Engineer: Which surface of the target, a DUF2267 domain-containing protein from unclassified Elusimicrobiota, does this 65-residue minibinder cover?

The target sequence is: MTESSQAHLFDKALAKTRHWLKEIELELGFNNPNDAYRALRAVLHAVRDRLPVKESAELAAQLPIMITGMYYSGWTPVNKPLKTKNLDEFMDTVAAQLPKGMDPLRITRGVIKVLERHVSAGEIKDVRRNFPEHLRQIWDEVPQYTR

The starting binder is: QEEEEWEELDDIFIEELAWFLEFMRRYKNGKNNPEYVEELRKYKEELTEIIEERREKRRREEDSQ

Analyst: A largely helical face. The binder's first helix lies across the target's nonpolar Leu21, Pro33, Tyr37, Met66 and Met70, with charged Arg18 and Arg41 alongside, and reaches Tyr72 and Trp75. Its second helix touches the target's Phe10. Every structure and outcome here is a prediction, with no binding measurements behind it.

Engineer: With that design as the template, what does W6N/F13V/E46R do?

Analyst: It underperforms in silico. In the first helix, binder Trp6 covers the target's Arg18, Leu21, Lys22 and Pro33, while binder Phe13 rests against Thr17, Leu21, Tyr37, Met66 and Met70. Binder Glu46 has no stable partner. The candidate cannot be placed reliably, plausibly because both large rings give way to small side chains.

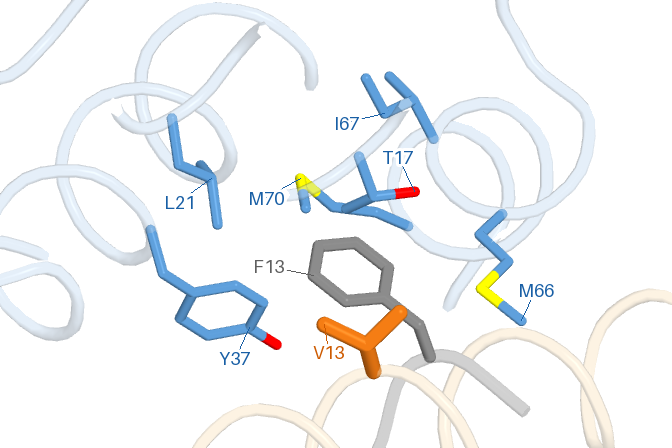
F13V beside target Leu21, Tyr37, Met66 and Met70, with the old side chain gray, the new one orange and target residues blue. Dashes in these pictures mark polar contacts in a single prediction; the discussion ignores those that don't recur across predictions.

Engineer: How about F13D/E53Q?

Analyst: The modelled interaction gets weaker, and the binder's placement is uncertain. Aspartate at binder position 13 would put a charge in a mostly nonpolar patch, which is usually costly. Binder Glu53, in the second helix, has no steady contact to lose, so I suspect F13D.

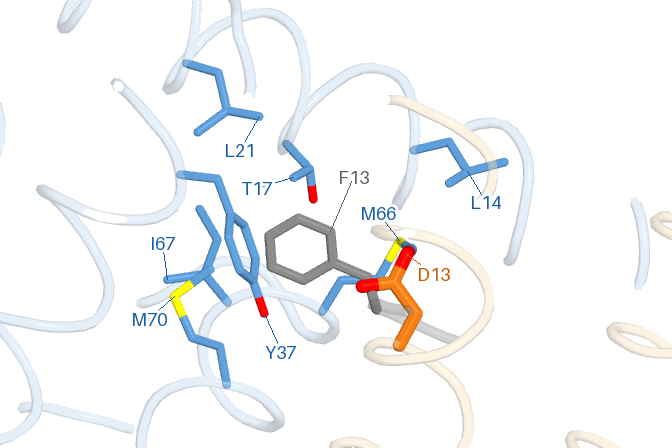
F13D among target Thr17, Leu21, Tyr37, Met66 and Met70.

Engineer: And L9D/L17M?

Analyst: This candidate underperforms in silico, with no dependable docking. Binder Leu9 lies against the target's Pro33 and Tyr37, and binder Leu17 against Ile65 and Met66. Methionine stays hydrophobic, so a charge facing those two rings seems the likelier problem.

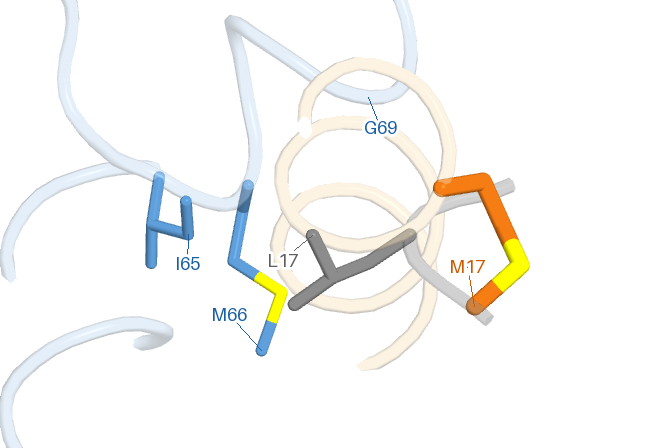
L17M laid onto the template's pose, near target Ile65, Met66 and Gly69.

Engineer: What happens with E2A/I50V?

Analyst: The modelled interaction is essentially unchanged, and the template stays. Binder Glu2 has no steady contact, and alanine there only grazes the target's Pro33. Binder Val50 meets the target's Phe10 as isoleucine does, so the slightly smaller side chain appears to suffice.

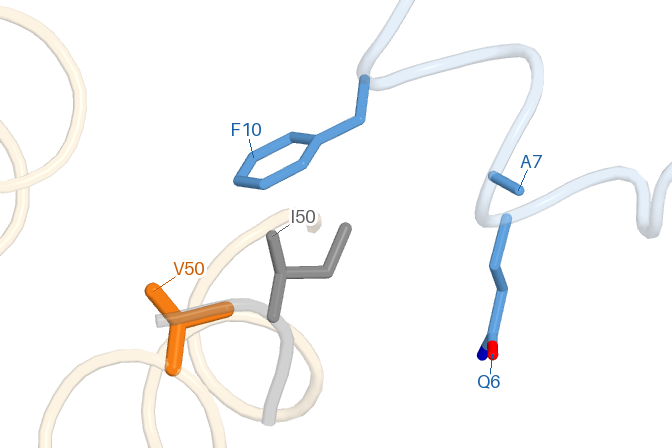
I50V beside target Gln6, Ala7 and Phe10.

Engineer: What about W6R/F13L?

Analyst: It underperforms in silico, and its position on the target is unresolved. Leucine keeps binder position 13 hydrophobic. Arginine at binder position 6, however, trades a broad ring for a positive charge near the target's Arg18 and Lys22, which could repel it.

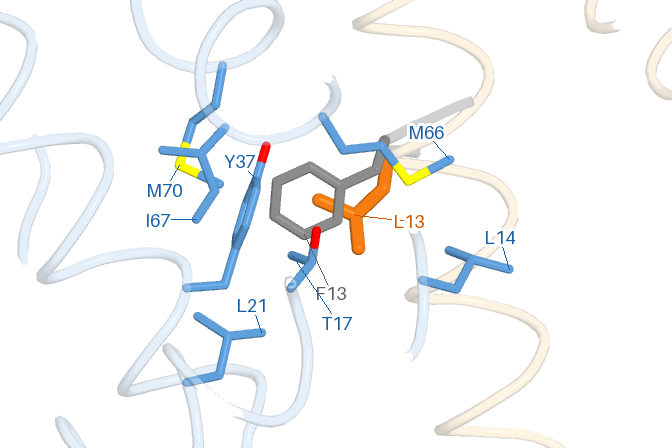
F13L with target Leu21, Tyr37, Met66 and Met70.

Engineer: How does W6L/E16D fare?

Analyst: The modelled interaction weakens, leaving no trustworthy arrangement. Binder Glu16 forms a salt bridge with the target's Arg41, hydrogen-bonds to Ser73 and touches Met70. Aspartate keeps the charge with less reach, while leucine offers less surface than binder Trp6. Either could matter.

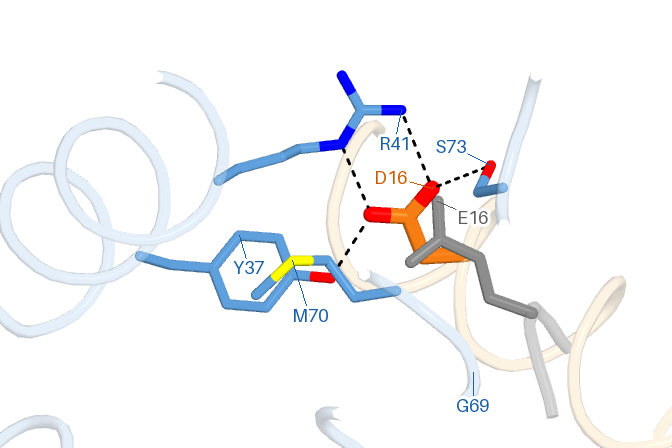
E16D near target Tyr37, Arg41, Met70 and Ser73.

Engineer: Next is E2D/E3Y/F13M.

Analyst: That underperforms in silico, again without a reliable placement. Tyrosine cannot reproduce binder Glu3's salt bridge to the target's Arg18, and methionine replaces binder Phe13's rigid ring with a flexible chain. Binder position 2 has no steady contact at stake.

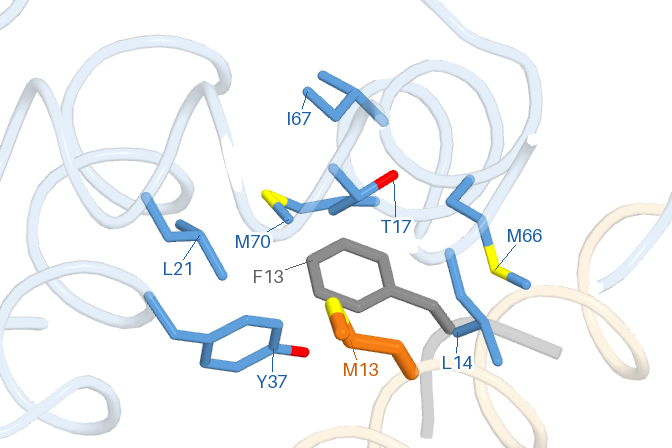
F13M among target Thr17, Leu21, Tyr37, Met66 and Met70.

Engineer: What comes of W6R/D10E?

Analyst: A weaker modelled interaction, with the docking in doubt. Binder Asp10 touches the target's Leu14 and pairs with Arg18, and glutamate preserves the charge for that. Replacing binder Trp6 is the more drastic change and my main suspect.

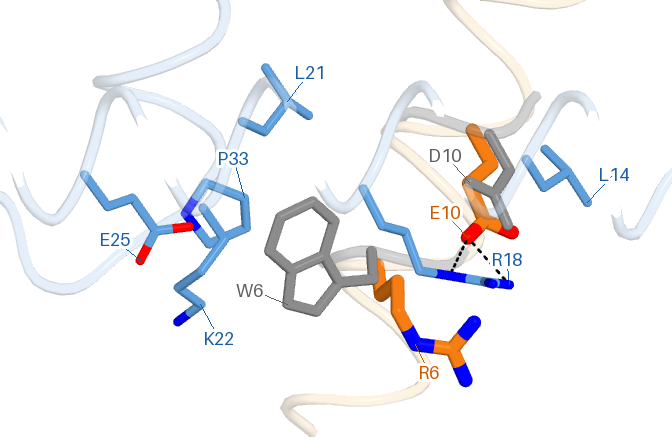
W6R/D10E near target Leu14, Arg18, Leu21, Lys22 and Pro33.

Engineer: And L9H/L17R?

Analyst: The candidate underperforms in silico and has no convincing bound position. Both binder leucines face nonpolar surface, on the target's Pro33 and Tyr37 in one case and Ile65 and Met66 in the other. Polar histidine and charged arginine probably match it poorly.

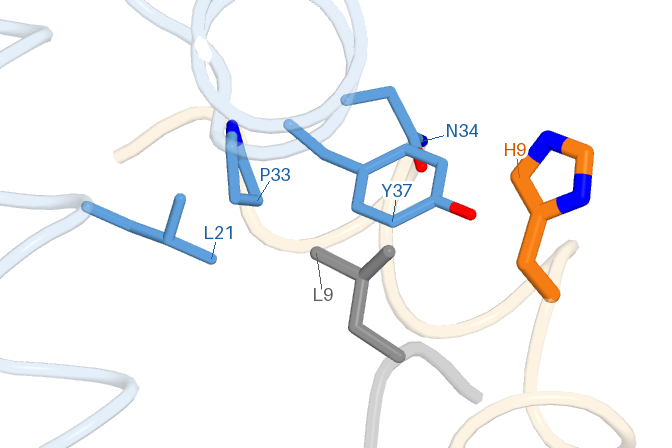
L9H laid onto the template's pose, beside target Pro33, Asn34 and Tyr37.

Engineer: What does W6R/F13I give?

Analyst: The modelled interaction gets weaker, and the complex is too uncertain to show new contacts. Isoleucine keeps binder position 13 nonpolar, but binder Trp6 again gives way to arginine beside positive target residues, so isoleucine cannot be judged separately.

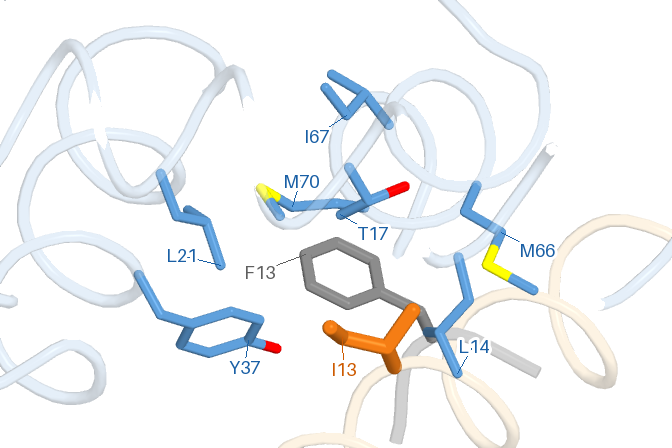
F13I with target Leu21, Tyr37, Met66 and Met70.

Engineer: How about E8K/E53Q/R54Y?

Analyst: It outperforms the template in silico by a wide margin. None of the three old residues has a steady target contact, and binder Lys8 still has none. In the second helix, binder Gln53 now hydrogen-bonds to the backbone of the target's Gln6, Leu9 and Phe10, and touches His8 and Leu9. Binder Tyr54 settles against Phe10.

An amide can both donate and accept hydrogen bonds, and an aromatic ring suits phenylalanine, so these two plausibly secure the second helix, though neither is isolated. Elsewhere, binder Tyr43 gains the target's Ile65 and Thr68, which binder Leu17 and Phe20 respectively lose. This becomes the template.

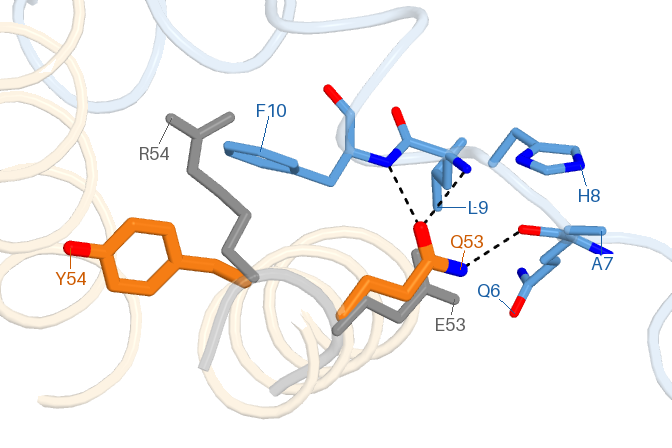
E53Q/R54Y with the old binder laid onto the new pose, beside target Gln6, His8, Leu9 and Phe10.

Engineer: On that template, what does F13I/E16D do?

Analyst: The modelled interaction gets stronger, and both substitutions carry forward. Binder Ile13 keeps the target's Tyr37 and Met66 but gives up Thr17, Leu21, Ile67 and Met70. Binder Asp16 retains the Arg41 salt bridge and the Tyr37 hydrogen bond seen in this template, and adds a hydrogen bond to Ser73. Binder Leu17 also reaches the target's Gly69.

Smaller side chains may let the helix sit more snugly. Each substitution appears earlier in a candidate that underperforms, but there it comes with the loss of binder Trp6, on a different template.

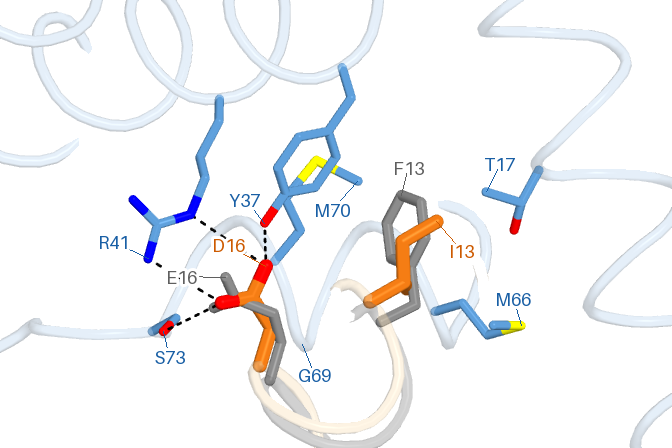
F13I/E16D near target Tyr37, Arg41, Met66, Met70 and Ser73.

Engineer: What about W19Q/N33D/L40A?

Analyst: It underperforms badly in silico. Binder Trp19 spreads over the target's Tyr72, Ser73, Gly74 and Trp75, whereas glutamine just brushes Ser73. In the binder's loop, Asp33 loses asparagine's contact with the target's Val53, and in the second helix Ala40 loses leucine's contacts with Tyr72 and Trp75. Binder Tyr36 picks up those two rings, but apparently cannot make up for the lost coverage.

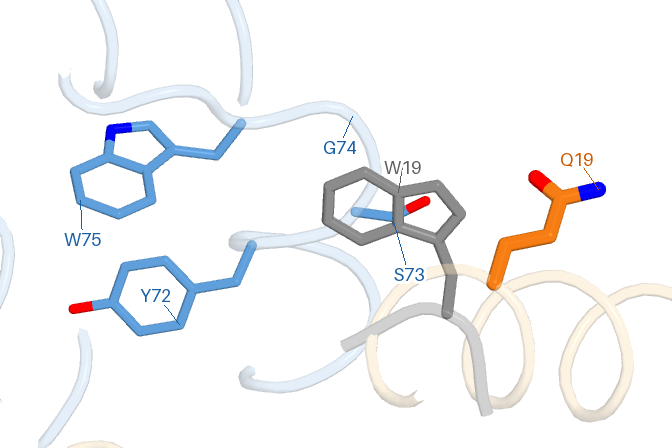
W19Q beside target Tyr72, Ser73, Gly74 and Trp75.

Engineer: And E5I/L47V?

Analyst: This candidate outperforms the template in silico and replaces it. Binder Ile5 touches the target's Pro33, as glutamate does, and binder Val47 keeps leucine's contact with Ile65. A nonpolar side chain may suit the proline ring better, but the unchanged partners don't explain the gain. Small shifts elsewhere bring binder Ile14, Phe20 and Lys57 onto the target's Met66, Thr68 and Phe10 respectively, while other contacts lapse.

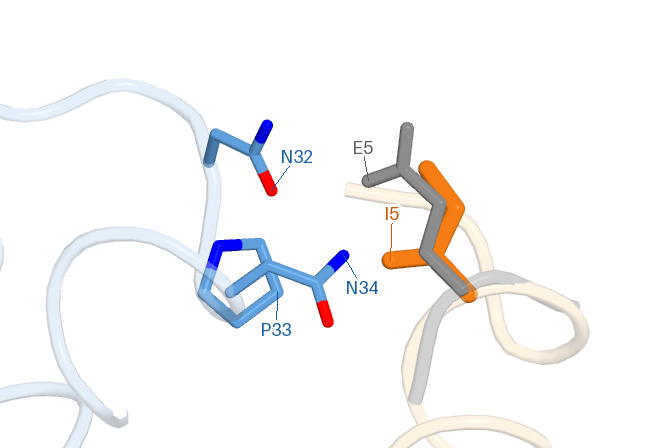
E5I near target Asn32, Pro33 and Asn34.

Engineer: How does I13T/L17N fare?

Analyst: The modelled interaction gets much weaker, and no placement is credible. Binder Ile13 lies against the target's Tyr37, Met66 and Met70, and binder Leu17 shares Met66. Two polar replacements probably strip the hydrophobic cover from this central patch.

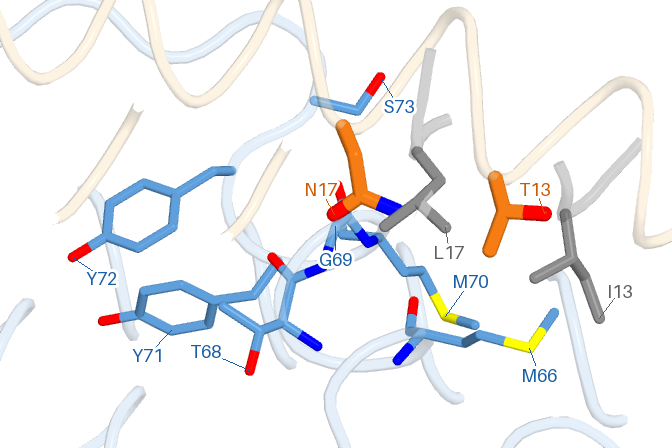
I13T/L17N laid onto the template's pose, near target Met66, Gly69 and Met70.

Engineer: What happens with F23M/Y54V?

Analyst: It underperforms sharply in silico. Binder Phe23 rests on the target's Trp75 and Pro77, while methionine only skims Tyr72 and Trp75. Binder Val54 still meets the target's Phe10, with less surface than tyrosine. Binder Val37 also loses Pro77, and binder Gln53 loses its hydrogen bond to the target's Leu9 backbone. Removing both rings may loosen both ends of the interface.

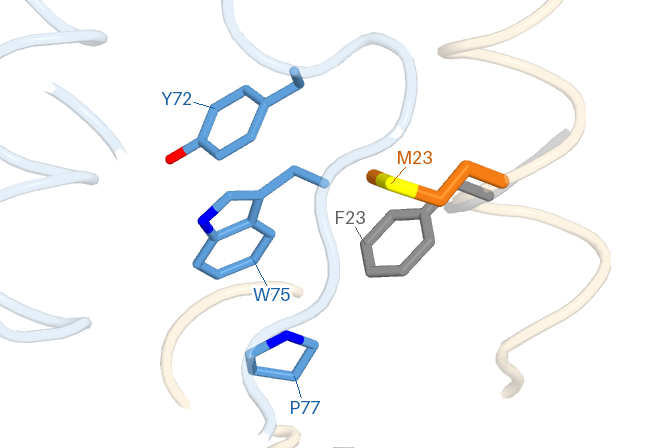
F23M beside target Tyr72, Trp75 and Pro77.

Engineer: And W6Q/D16Q?

Analyst: The modelled interaction becomes far weaker, with the binder's location unsettled. Glutamine lacks the broad ring that binder Trp6 lays over the target's Leu21 and Pro33. At binder position 16 it could still hydrogen-bond, but cannot form a salt bridge with the target's Arg41. Both losses may contribute.

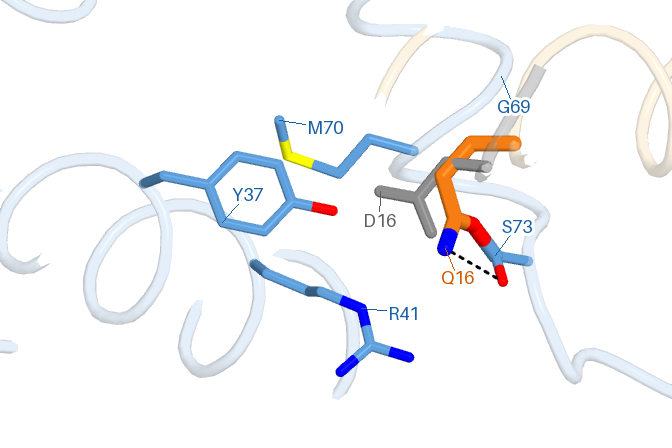
D16Q near target Tyr37, Arg41, Met70 and Ser73.

Engineer: Which design comes out best overall?

Analyst: The one carrying E5I/E8K/F13I/E16D/L47V/E53Q/R54Y. It far outperforms the starting design in silico, with a confidently predicted interface.

Its sequence is: QEEEIWEKLDDIIIEDLAWFLEFMRRYKNGKNNPEYVEELRKYKEEVTEIIEQYREKRRREEDSQ

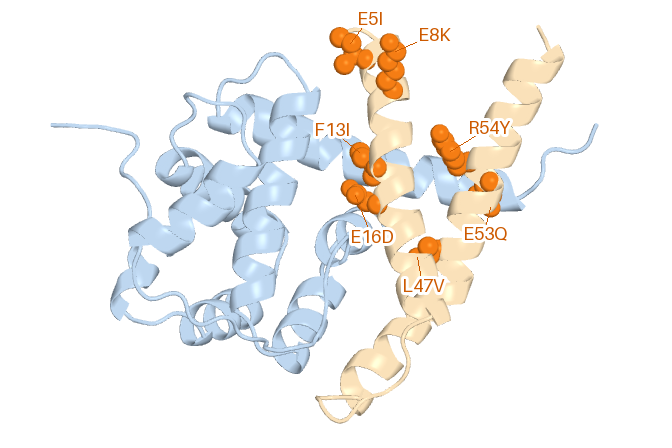
The whole final complex, with the target pale blue, the binder pale orange and side chains that differ from the start as orange spheres.

Engineer: So what does this target want from a binder?

Analyst: The predictions favor a first helix with a hydrophobic stripe. Binder Trp6 covers the target's Leu21 and Pro33, and every candidate replacing it underperforms, though always alongside other substitutions. Nonpolar side chains at binder positions 5, 9, 13 and 17 follow the target's Pro33, Tyr37, Met66 and Met70, and position 13 need not be aromatic. Beside that stripe, acids at binder positions 3 and 10 pair with the target's Arg18, and a short acid at 16 pairs with Arg41.

They also favor coverage at both ends. Binder Trp19, Phe20, Phe23 and Leu40 cover the target's stretch from Tyr72 to Pro77. At the other end, binder Gln53 hydrogen-bonds to the target's backbone and binder Tyr54 meets Phe10, with modest aliphatic side chains at binder positions 47 and 50 against the target's Ile65.

The changes to avoid, on these predictions, are polar or charged residues in the stripe, loss of the charge at binder position 16, and smaller or more flexible replacements for the rings at binder positions 6, 19, 23 and 54. Because substitutions come in groups, each preference is an inference from the overall pattern.